# Side-chain variation in a minibinder against a helix-turn-helix transcriptional regulator

An exposed β-strand poses a particular chemical problem. Its backbone can hydrogen-bond to almost any extended peptide, so a binder must draw its specificity from the side chains and loops nearby. On the target studied here, a helix-turn-helix transcriptional regulator from Pseudonocardiaceae, those surroundings mix aromatic rings and prolines, which favor nonpolar partners, with arginines, which are costly to bury.

The target sequence was: MRQDPPVRSYAVTHPAGTIVPPQPPGWHQVLLTTTGAMTLELPDGSWFVPPGAAVEVPAGVPHRVRAVATVRLRTLYLRGARPGPARVVRVVPLLRELLLAAVARAPLYPDDDRAAAALLDLTERELAAATTMTPLLLTLPTDPAARRVAERILAAPGDPAGVDALCRGCGAGRRTVERRFREGTGLGVAAWRRRARLVAALAELADGRPLAGVAHAAGYATPSAFGAMVKAELGSSPGALVRAP

The starting minibinder, of 71 residues, was: MRLRIRVELSRSGGKPVPLPEEFRDVKVKIKRSELLLAHEGKNPLGRVVEAALKYAFENGLNAKIEVEEID

Modelled complex:
């Protein structure tokens, strides 16, 4: 019996919804979205990951992917310890093609295959050199009632219902829900919904919707105001974030 | 909603291998709300995906999974 390969992959095309990627012990993961956008739920919070970005998740860090629209997700699994925290990386064209090639050809056995060894070596060198991006945080509240409100928002971010209506039927009054929301996320319900609408807006842009309409649905008077906000939060313009490299 | 789950298993270099019968052209019915909530052990979509990936890992194989709405 040959020992387990040091490199494996998982490829999925998935409609909007929650995906739980395989999380075997001892494997670091590199997640690449080639189309669509997602949020990555980590123990410390949720990150928006635009199309064409990649996420490195160290071994042992649990995570869930929430596809905001149909997503094509490609995950490379690398056996062994790799230092550093989870991060979102900017994927330049060379890194993108290396990751896609590694995913397509996995499982890789670099000890027995010189081409696999070269591919893995270049891939890891380009990952190490990649620029870390600042993610947009969309932290889910920990309290069950507040979490139910957050999940209602995520299910229909554009719903015009007021905050009072969102809180009805959750099992607690609005004042209590607002407090628990701030405790768990750092944001009140309205501010959190605005951020969820921003995340949905970026997903709409990735699907080809016009910037002006998307900006107005997110509550911004002009595309310039929306773009400035996105650049301040994510370090890039909305267009740059949603275009494939 | 109804979903089709297509699984492809491959060896090193992308060479395809035969699928176990339980993964051939699987269709499941779930509520749309179950897609948007955290996965649960009884979610039919999650069970198929998890089983396919466990099989692939145990056998040194690569897995490609496509989930498609077929309403």
């Amino acid at each position: 019996m040959r020992q387990d390969p040091p490199v494996r992959s998982y490829a999925v095309t998935h409609p909007a919804g929650t995906i739980v990627p395989p999380q075997p012990p001892g494997w670091h993961q590199v997640l690449l979205t080639t189309t669509g956008a997602m949020t990555l739920e980590l123990p410390d919070g949720s990150w928006f990951v635009p199309p064409g970005a990649a996420v490195e998740v160290p071994a042992g860090v649990p995570h869930r992917v929430r596809a905001v629209a149909t997503v094509r997700l490609r995950t490379l699994y690398l056996r062994g310890a790799r230092p550093g925290p989870a991060r979102v990386v900017r994927v330049v064209p060379l890194l993108r093609e290396l990751l896609l090639a590694a995913v397509a050809r996995a499982p890789l056995y670099p000890d027995d295959d010189r081409a696999a060894a070269a591919l893995l070596d270049l891939t890891e060198r380009e990952l190490a050199a990649a620029t870390t991006m600042t993610p947009l945080l969309l932290t889910l509240p920990t309290d069950p009632a507040a979490r139910r409100v957050a999940e209602r928002i995520l299910a229909a971010p554009g719903d015009p219902a007021g905050v009072d209506a969102l809180c009805r039927g959750c099992g607690a009054g609005r004042r209590t829900v607002e407090r628990r929301f701030r405790e768990g996320t750092g944001l009140g319900v309205a501010a959190w919904r605005r951020r969820a609408r921003l995340v949905a807006a970026l997903a709409e842009l990735a699907d080809g919707r016009p910037l002006a309409g998307v900006a107005h649905a997110a509550g911004y008077a002009t595309p310039s105001a929306f773009g400035a906000m996105v650049k301040a939060e994510l370090g890039s313009s909305p267009g740059a974030l949603v275009r494939a490299p | 909603m109804r979903l089709r789950i297509r699984v492809e298993l491959s060896r090193s270099g992308g060479k395809p291998v035969p699928l176990p019968e339980e993964f051939r052209d699987v269709k499941v019915k779930i509520k749309r709300s179950e897609l948007l909530l955290a996965h649960e052990g009884k979610n039919p979509l999650g069970r198929v995906v998890e089983a396919a990936l466990k099989y692939a890992f145990e056998n040194g194989l690569n897995a490609k999974i496509e989930v498609e709405e077929i309403d």

All structures and changes in binding described here were predicted by computation, and none was observed in an experiment.

In the starting model, binder residues Ala63, Ile65 and Val67, in the fourth strand, paired through their backbone with target Ala11 and Thr13. The binder's second helix lay against target Arg8, Tyr10, Pro24 and Trp27, while its loop bearing Ser12 and Gly13 met target Arg105, Pro107 and Tyr109. Each variant was made from, and compared with, the best design so far, termed the reference.

1. The first variant had aspartate in place of Ser12, a loop residue that hydrogen-bonded to the backbone of target Pro107 and rested against Pro107 and Tyr109. The mutation was predicted to be deleterious and was not kept. No reliable bound structure emerged, but aspartate cannot donate a hydrogen bond as serine does, and its charge may be unwelcome beside a backbone carbonyl.

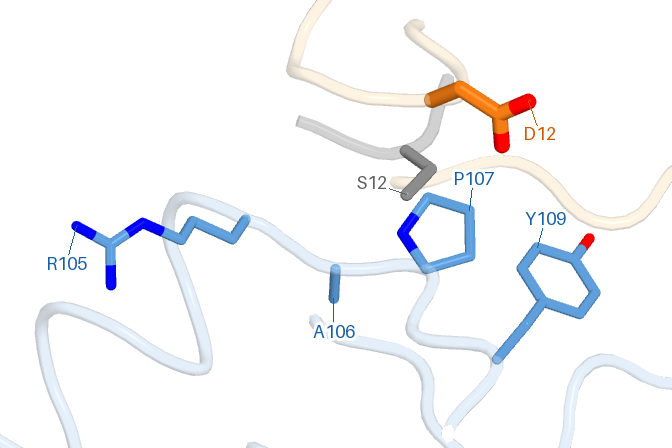
Aspartate (orange) in place of binder Ser12 (gray), with target Arg105, Ala106, Pro107 and Tyr109 in blue. Each close-up shows one of several predicted models, with close polar atoms joined by dashes; the text follows the consensus of the predictions, so the two can differ.

2. Valine in place of Phe57 was combined with tyrosine in place of Asn62. Phe57, in the second helix, contacted target Arg8, Pro24 and Trp27 and made a backbone hydrogen bond to Arg8. Asn62, in the fourth strand, hydrogen-bonded to target Ser9 and to the backbone of Ser9, Val103 and Ala106. Predicted affinity decreased, and the reference stood. The binder could not be placed with confidence, and either the lost ring or the added bulk might have been responsible.

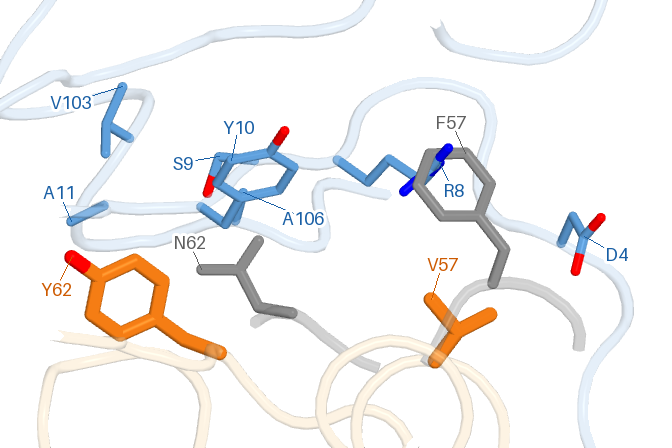
Tyrosine in place of binder Asn62 and valine in place of Phe57, with target Arg8, Ser9, Tyr10, Val103 and Ala106.

3. Proline was introduced in place of Leu37, a loop residue with no persistent target contact. The change was predicted to be neutral and was not carried forward. The proline lay against target Arg66, a contact that apparently added little.

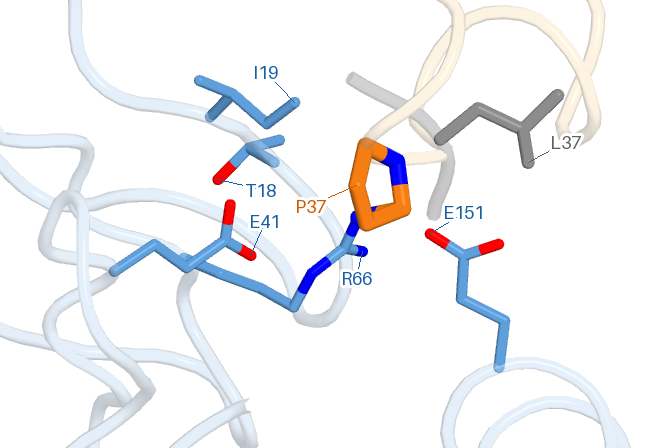
Proline in place of binder Leu37, with target Thr18, Ile19 and Arg66.

4. This variant carried methionine in place of Ser12 and alanine in place of Asn62, altering the side chains that hydrogen-bonded to target Pro107 and to target Ser9, Val103 and Ala106, respectively. It was expected to be a weaker binder and was set aside. Its bound arrangement was uncertain. Neither new side chain could reproduce those hydrogen bonds, although the cost could not be divided between them.

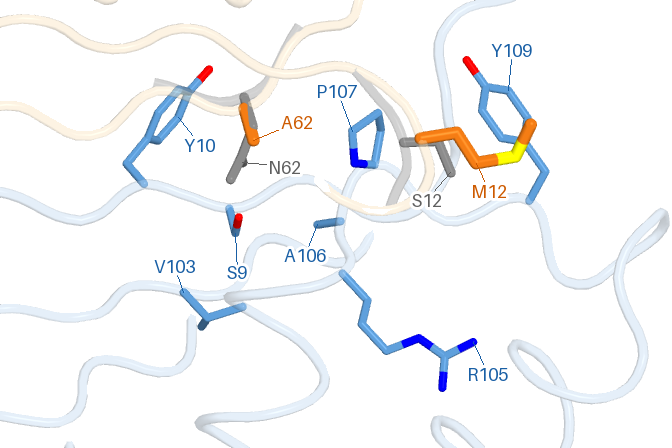
Alanine in place of binder Asn62 and methionine in place of Ser12, with target Ser9, Val103, Ala106, Pro107 and Tyr109.

5. Phenylalanine was tried in place of Leu35, which sat in the first helix and only grazed target Ala16, Gly17 and Thr18. Predicted affinity was essentially unchanged, so leucine stayed. The ring made fuller contact with target Ala16 and Gly17, but such small residues probably offered little surface to bury.

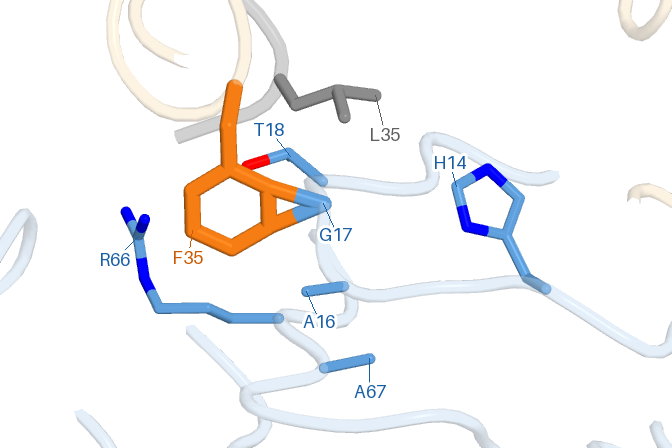
Phenylalanine in place of binder Leu35, with target Ala16, Gly17 and Thr18.

6. Phenylalanine in place of Gly60 was paired with arginine in place of Val67. The loop glycine lay at the fringe of target Pro5, Arg8, Pro107 and Tyr109, while the strand valine paired with target Thr13 and contacted His14 and Pro15. The combination was predicted to be strongly deleterious and was discarded. No dependable complex was obtained. A bulky ring may have crowded the loop, or arginine may have suited the valine's contacts poorly.

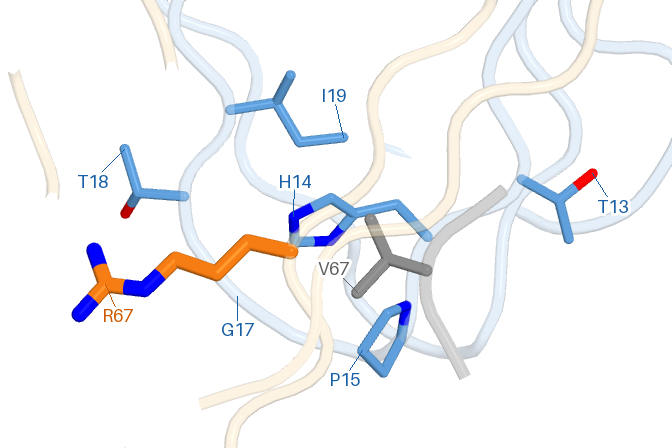
Arginine in place of binder Val67, overlaid on the reference pose, with target Thr13, His14 and Pro15.

7. The next variant had tryptophan in place of His39, a loop residue in contact with target Val20. Predicted affinity decreased, and histidine was retained. With no trustworthy bound structure, contacts could not explain the result, though the indole may have been too large for the space.

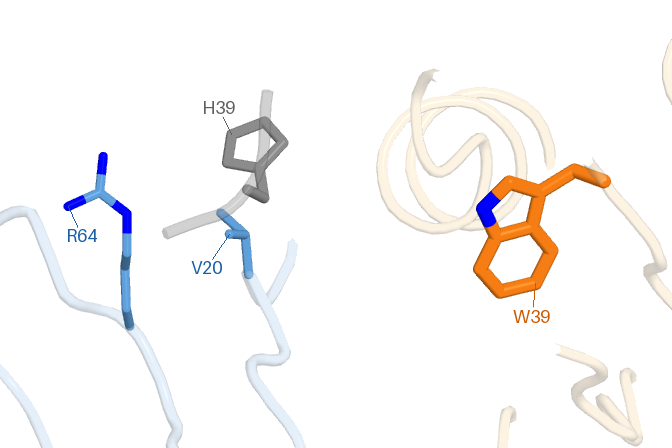
Tryptophan in place of binder His39, overlaid on the reference pose, with target Val20 and Arg64.

8. Tyrosine was put in place of Phe57, whose ring met target Arg8, Pro24 and Trp27. The mutation was predicted to be neutral and was not adopted. Tyrosine touched only Arg8 and lost the backbone hydrogen bond to it. Elsewhere, binder Leu45 reached target Pro15, binder Val67 settled against target Thr13, and binder Glu66 formed a salt bridge with target Arg74. These gains may have offset the local losses.

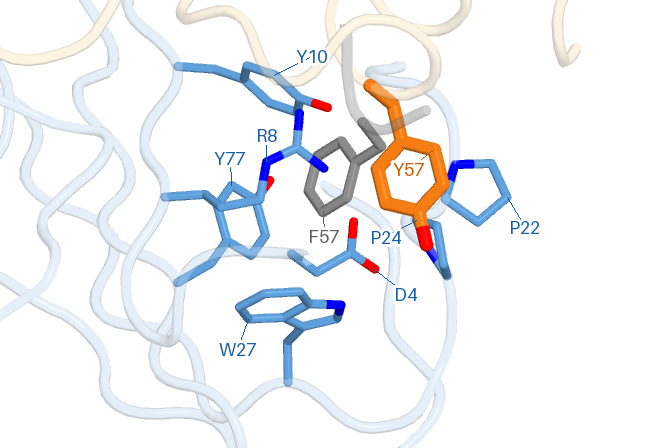
Tyrosine in place of binder Phe57, with target Arg8, Pro24, Trp27 and Tyr77.

9. Two mutations were made in the fourth strand, leucine in place of Asn62 and valine in place of Ile65. Asn62 linked target Ser9 with Val103 and Ala106, and Ile65 paired with the backbone of target Ala11 and Thr13. Predicted affinity decreased sharply, and neither was kept. The binding geometry was unresolved. Leucine lacks the hydrogen-bonding amide and valine offers less nonpolar surface than isoleucine, so either could have contributed.

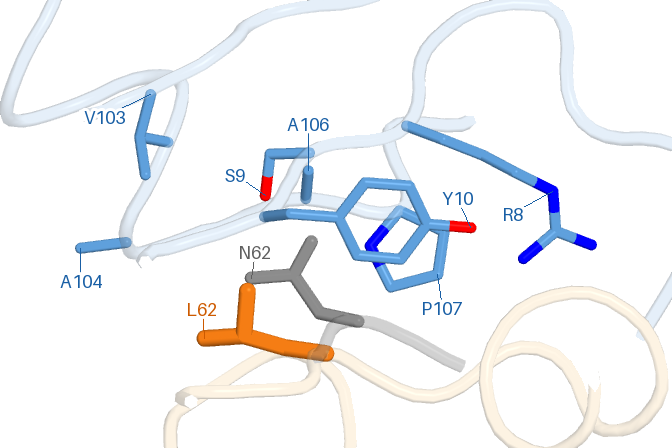
Leucine in place of binder Asn62, with target Ser9, Val103 and Ala106.

10. Aspartate in place of Glu58, a second-helix residue without lasting target contact, accompanied phenylalanine in place of the hydrogen-bonding Asn62. The variant was expected to bind about as well as the reference, which was retained. Asp58 brushed target Arg8, Phe62 lay along target Ser9, Tyr10 and Ala11, and binder Ser12 lost contact with target Tyr109. Ring packing may have compensated for the missing hydrogen bonds, suggesting that asparagine was not indispensable.

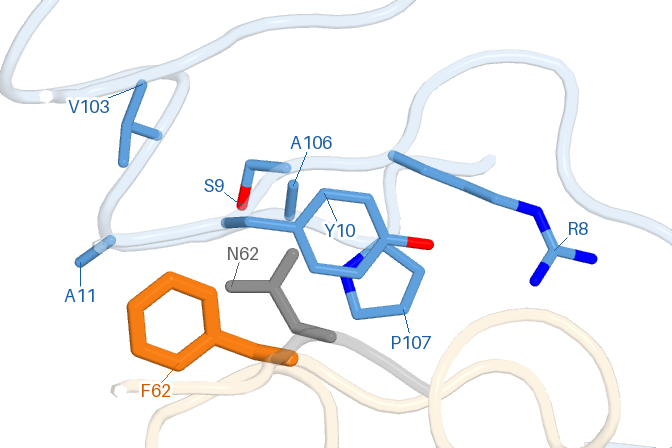
Phenylalanine in place of binder Asn62, with target Ser9, Tyr10 and Ala11.

11. Proline was introduced in place of Gly60, the loop residue that skirted target Pro5, Arg8, Pro107 and Tyr109. The mutation was predicted to be beneficial, and this variant became the reference. Pro60 rested against target Pro5. Contact between the two nonpolar rings probably helped, and proline's restricted backbone may also have lowered the cost of ordering the loop.

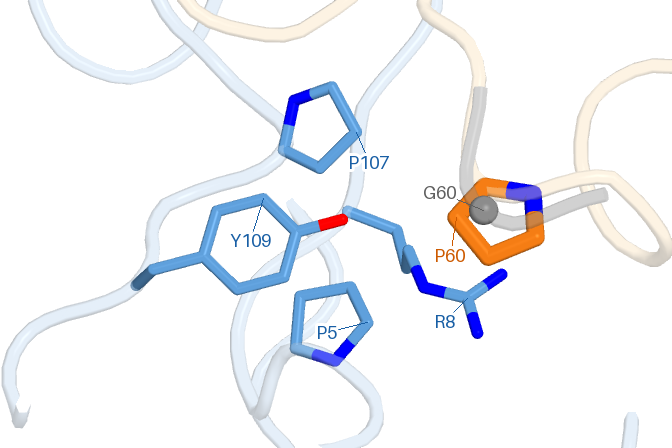
Proline in place of binder Gly60, with target Pro5, Arg8, Pro107 and Tyr109.

12. Alanine was tried in place of Leu53, a second-helix residue that contacted target Tyr10 and Pro22 in the reference. Predicted affinity increased, and Ala53 was carried forward with Pro60. Alanine kept only the Tyr10 contact, but binder Ile65 now also met that tyrosine, and binder Leu35 met target Pro15. The smaller, helix-favoring side chain may have let the neighboring surfaces fit more closely.

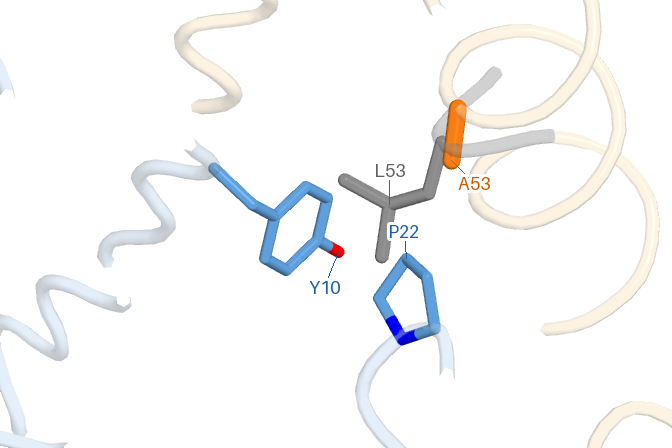
Alanine in place of binder Leu53, with target Tyr10 and Pro22.

13. This variant combined aspartate in place of Glu40, a loop residue salt-bridged to target Arg64, with glycine in place of Pro60, the partner of target Pro5. It was expected to be a much weaker binder and was rejected. Asp40 made no stable contact, and Gly60 only skimmed target Arg8, Pro107 and Tyr109. Binder Leu35 lost its contact with target Pro15 and its backbone hydrogen bond to Thr18, and binder Ala38 left target Arg64. New contacts, including binder His39 with target Pro21, evidently did not compensate. Removing the proline plausibly explained part of the loss, but the share due to the shorter acid was not isolated.

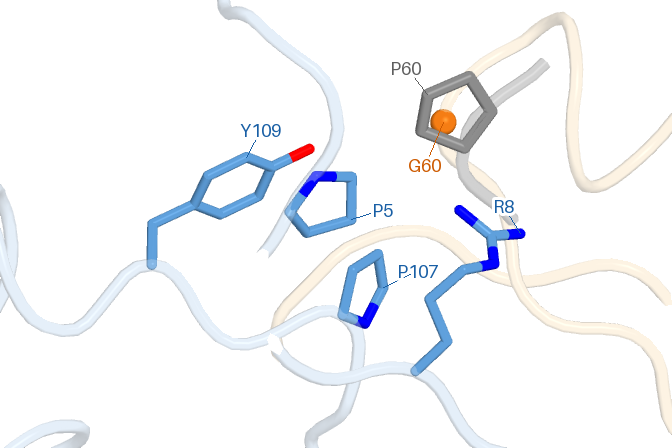
Glycine in place of binder Pro60, with target Pro5, Arg8, Pro107 and Tyr109.

14. Glutamine was put in place of Ser12, which still hydrogen-bonded to the backbone of target Pro107 and touched Tyr109. The change was predicted to be deleterious, so serine remained. Glutamine preserved the Tyr109 contact but hydrogen-bonded to target Arg2 instead, and binder Ala38 and Glu40 both disengaged from target Arg64. As with aspartate, the likely shortcoming was the absence of a short donor suited to the Pro107 backbone.

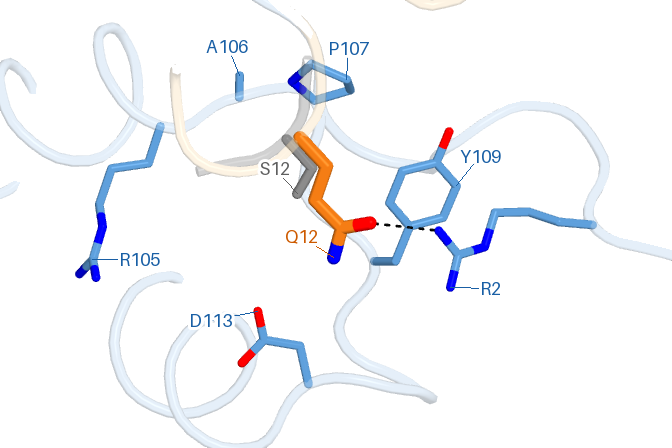
Glutamine in place of binder Ser12, with target Arg2, Pro107 and Tyr109.

15. The second helix received leucine in place of Val49 and tryptophan in place of Phe57. Val49 had marginal contact with target Tyr10, while Phe57 lay against target Arg8 and Pro24. Predicted affinity increased, and both mutations passed into the reference. Leu49 only grazed target Tyr10 and His14, whereas Trp57 kept the phenylalanine's contacts, including the backbone hydrogen bond to Arg8, and extended to target Trp27 and Tyr77. Broader aromatic packing was a plausible cause, although neither mutation was tested alone. Binder Ala38 and Glu40 again parted from target Arg64, suggesting that those contacts were dispensable.

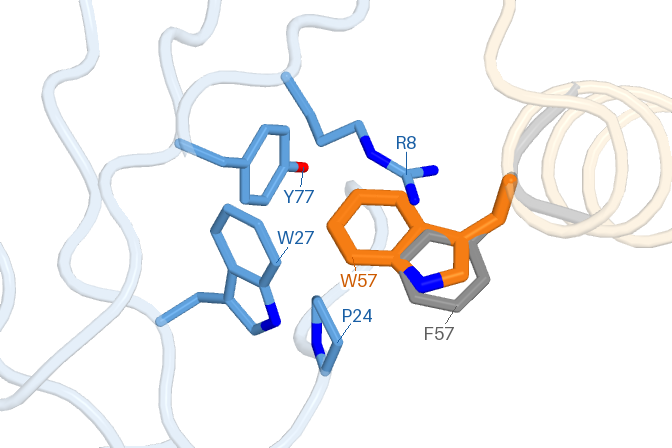
Tryptophan in place of binder Phe57, with target Arg8, Pro24, Trp27 and Tyr77.

16. Alanine in place of Leu36, whose backbone in the first helix hydrogen-bonded to target Thr18, was paired with glycine in place of Pro60, which contacted target Pro5. The pair was predicted to be deleterious and was not kept. Ala36 exchanged the hydrogen bond for contact with target Ile19, and Gly60 lay only loosely by target Arg8 and Pro107. Binder Ser12 gained packing against target Pro107, and binder Asn62 a hydrogen bond to the backbone of target Val103. The result was consistent with a preference for Pro60, though a cost at position 36 could not be excluded.

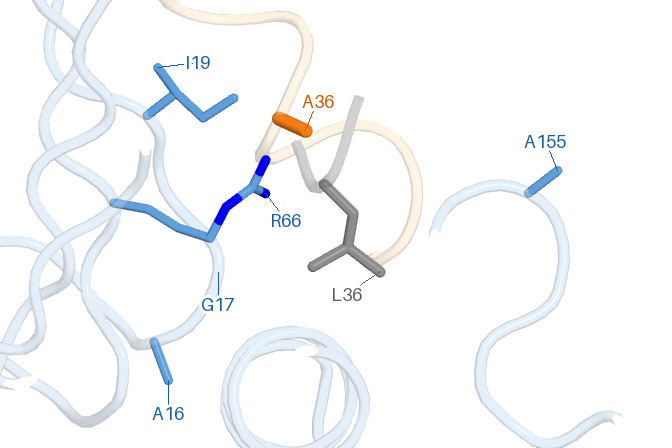
Alanine in place of binder Leu36, with target Ala16, Gly17, Ile19 and Arg66.

The best design overall was variant 15, which was expected to be a much stronger binder than the start. It carried leucine in place of Val49, alanine in place of Leu53, tryptophan in place of Phe57 and proline in place of Gly60.

Its sequence was: MRLRIRVELSRSGGKPVPLPEEFRDVKVKIKRSELLLAHEGKNPLGRVLEAAAKYAWENPLNAKIEVEEID

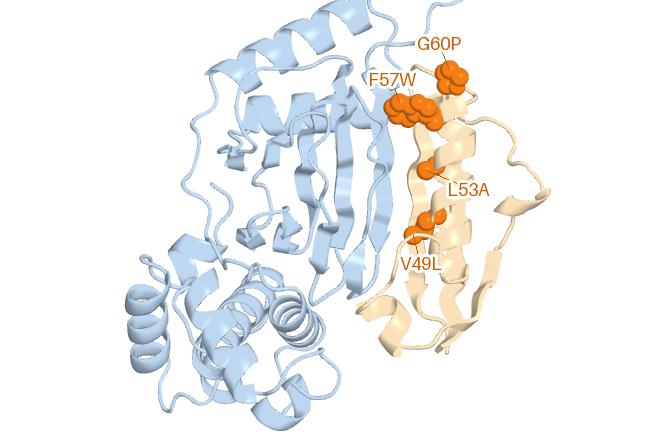
The whole final complex, with the target in pale blue, the binder in pale orange and the side chains that differ from the start as orange spheres.

Taken together, the predictions favored a binder whose residues 63, 65 and 67 paired with the backbone of target Ala11 and Thr13. Branched nonpolar side chains covered this seam, with binder Ile65 against target Tyr10 and Val12, and binder Val67 against target His14 and Pro15. Around it, the preferred binder residues were a small one at 53 facing target Tyr10, proline at 60 facing target Pro5, and serine at 12 for the backbone of target Pro107. A large aromatic at 57, tested together with Leu49, suited the patch formed by target Arg8, Pro24, Trp27 and Tyr77. Backbone hydrogen bonds from binder Gly13 to target Arg105, and from binder Leu35 and Leu36 to target Thr18, held the flanks.

The predictions disfavored charged or longer side chains at binder position 12, tryptophan at 39 and a return to glycine at 60. Valine at 57 or 65, phenylalanine at 60, arginine at 67, aspartate at 40 and alanine at 36 occurred only in unfavorable pairs and so warranted caution. Asparagine remained the conservative choice at 62, where only the phenylalanine variant was tolerated. Added contact, as at positions 35 and 37, was not in itself enough to raise predicted affinity.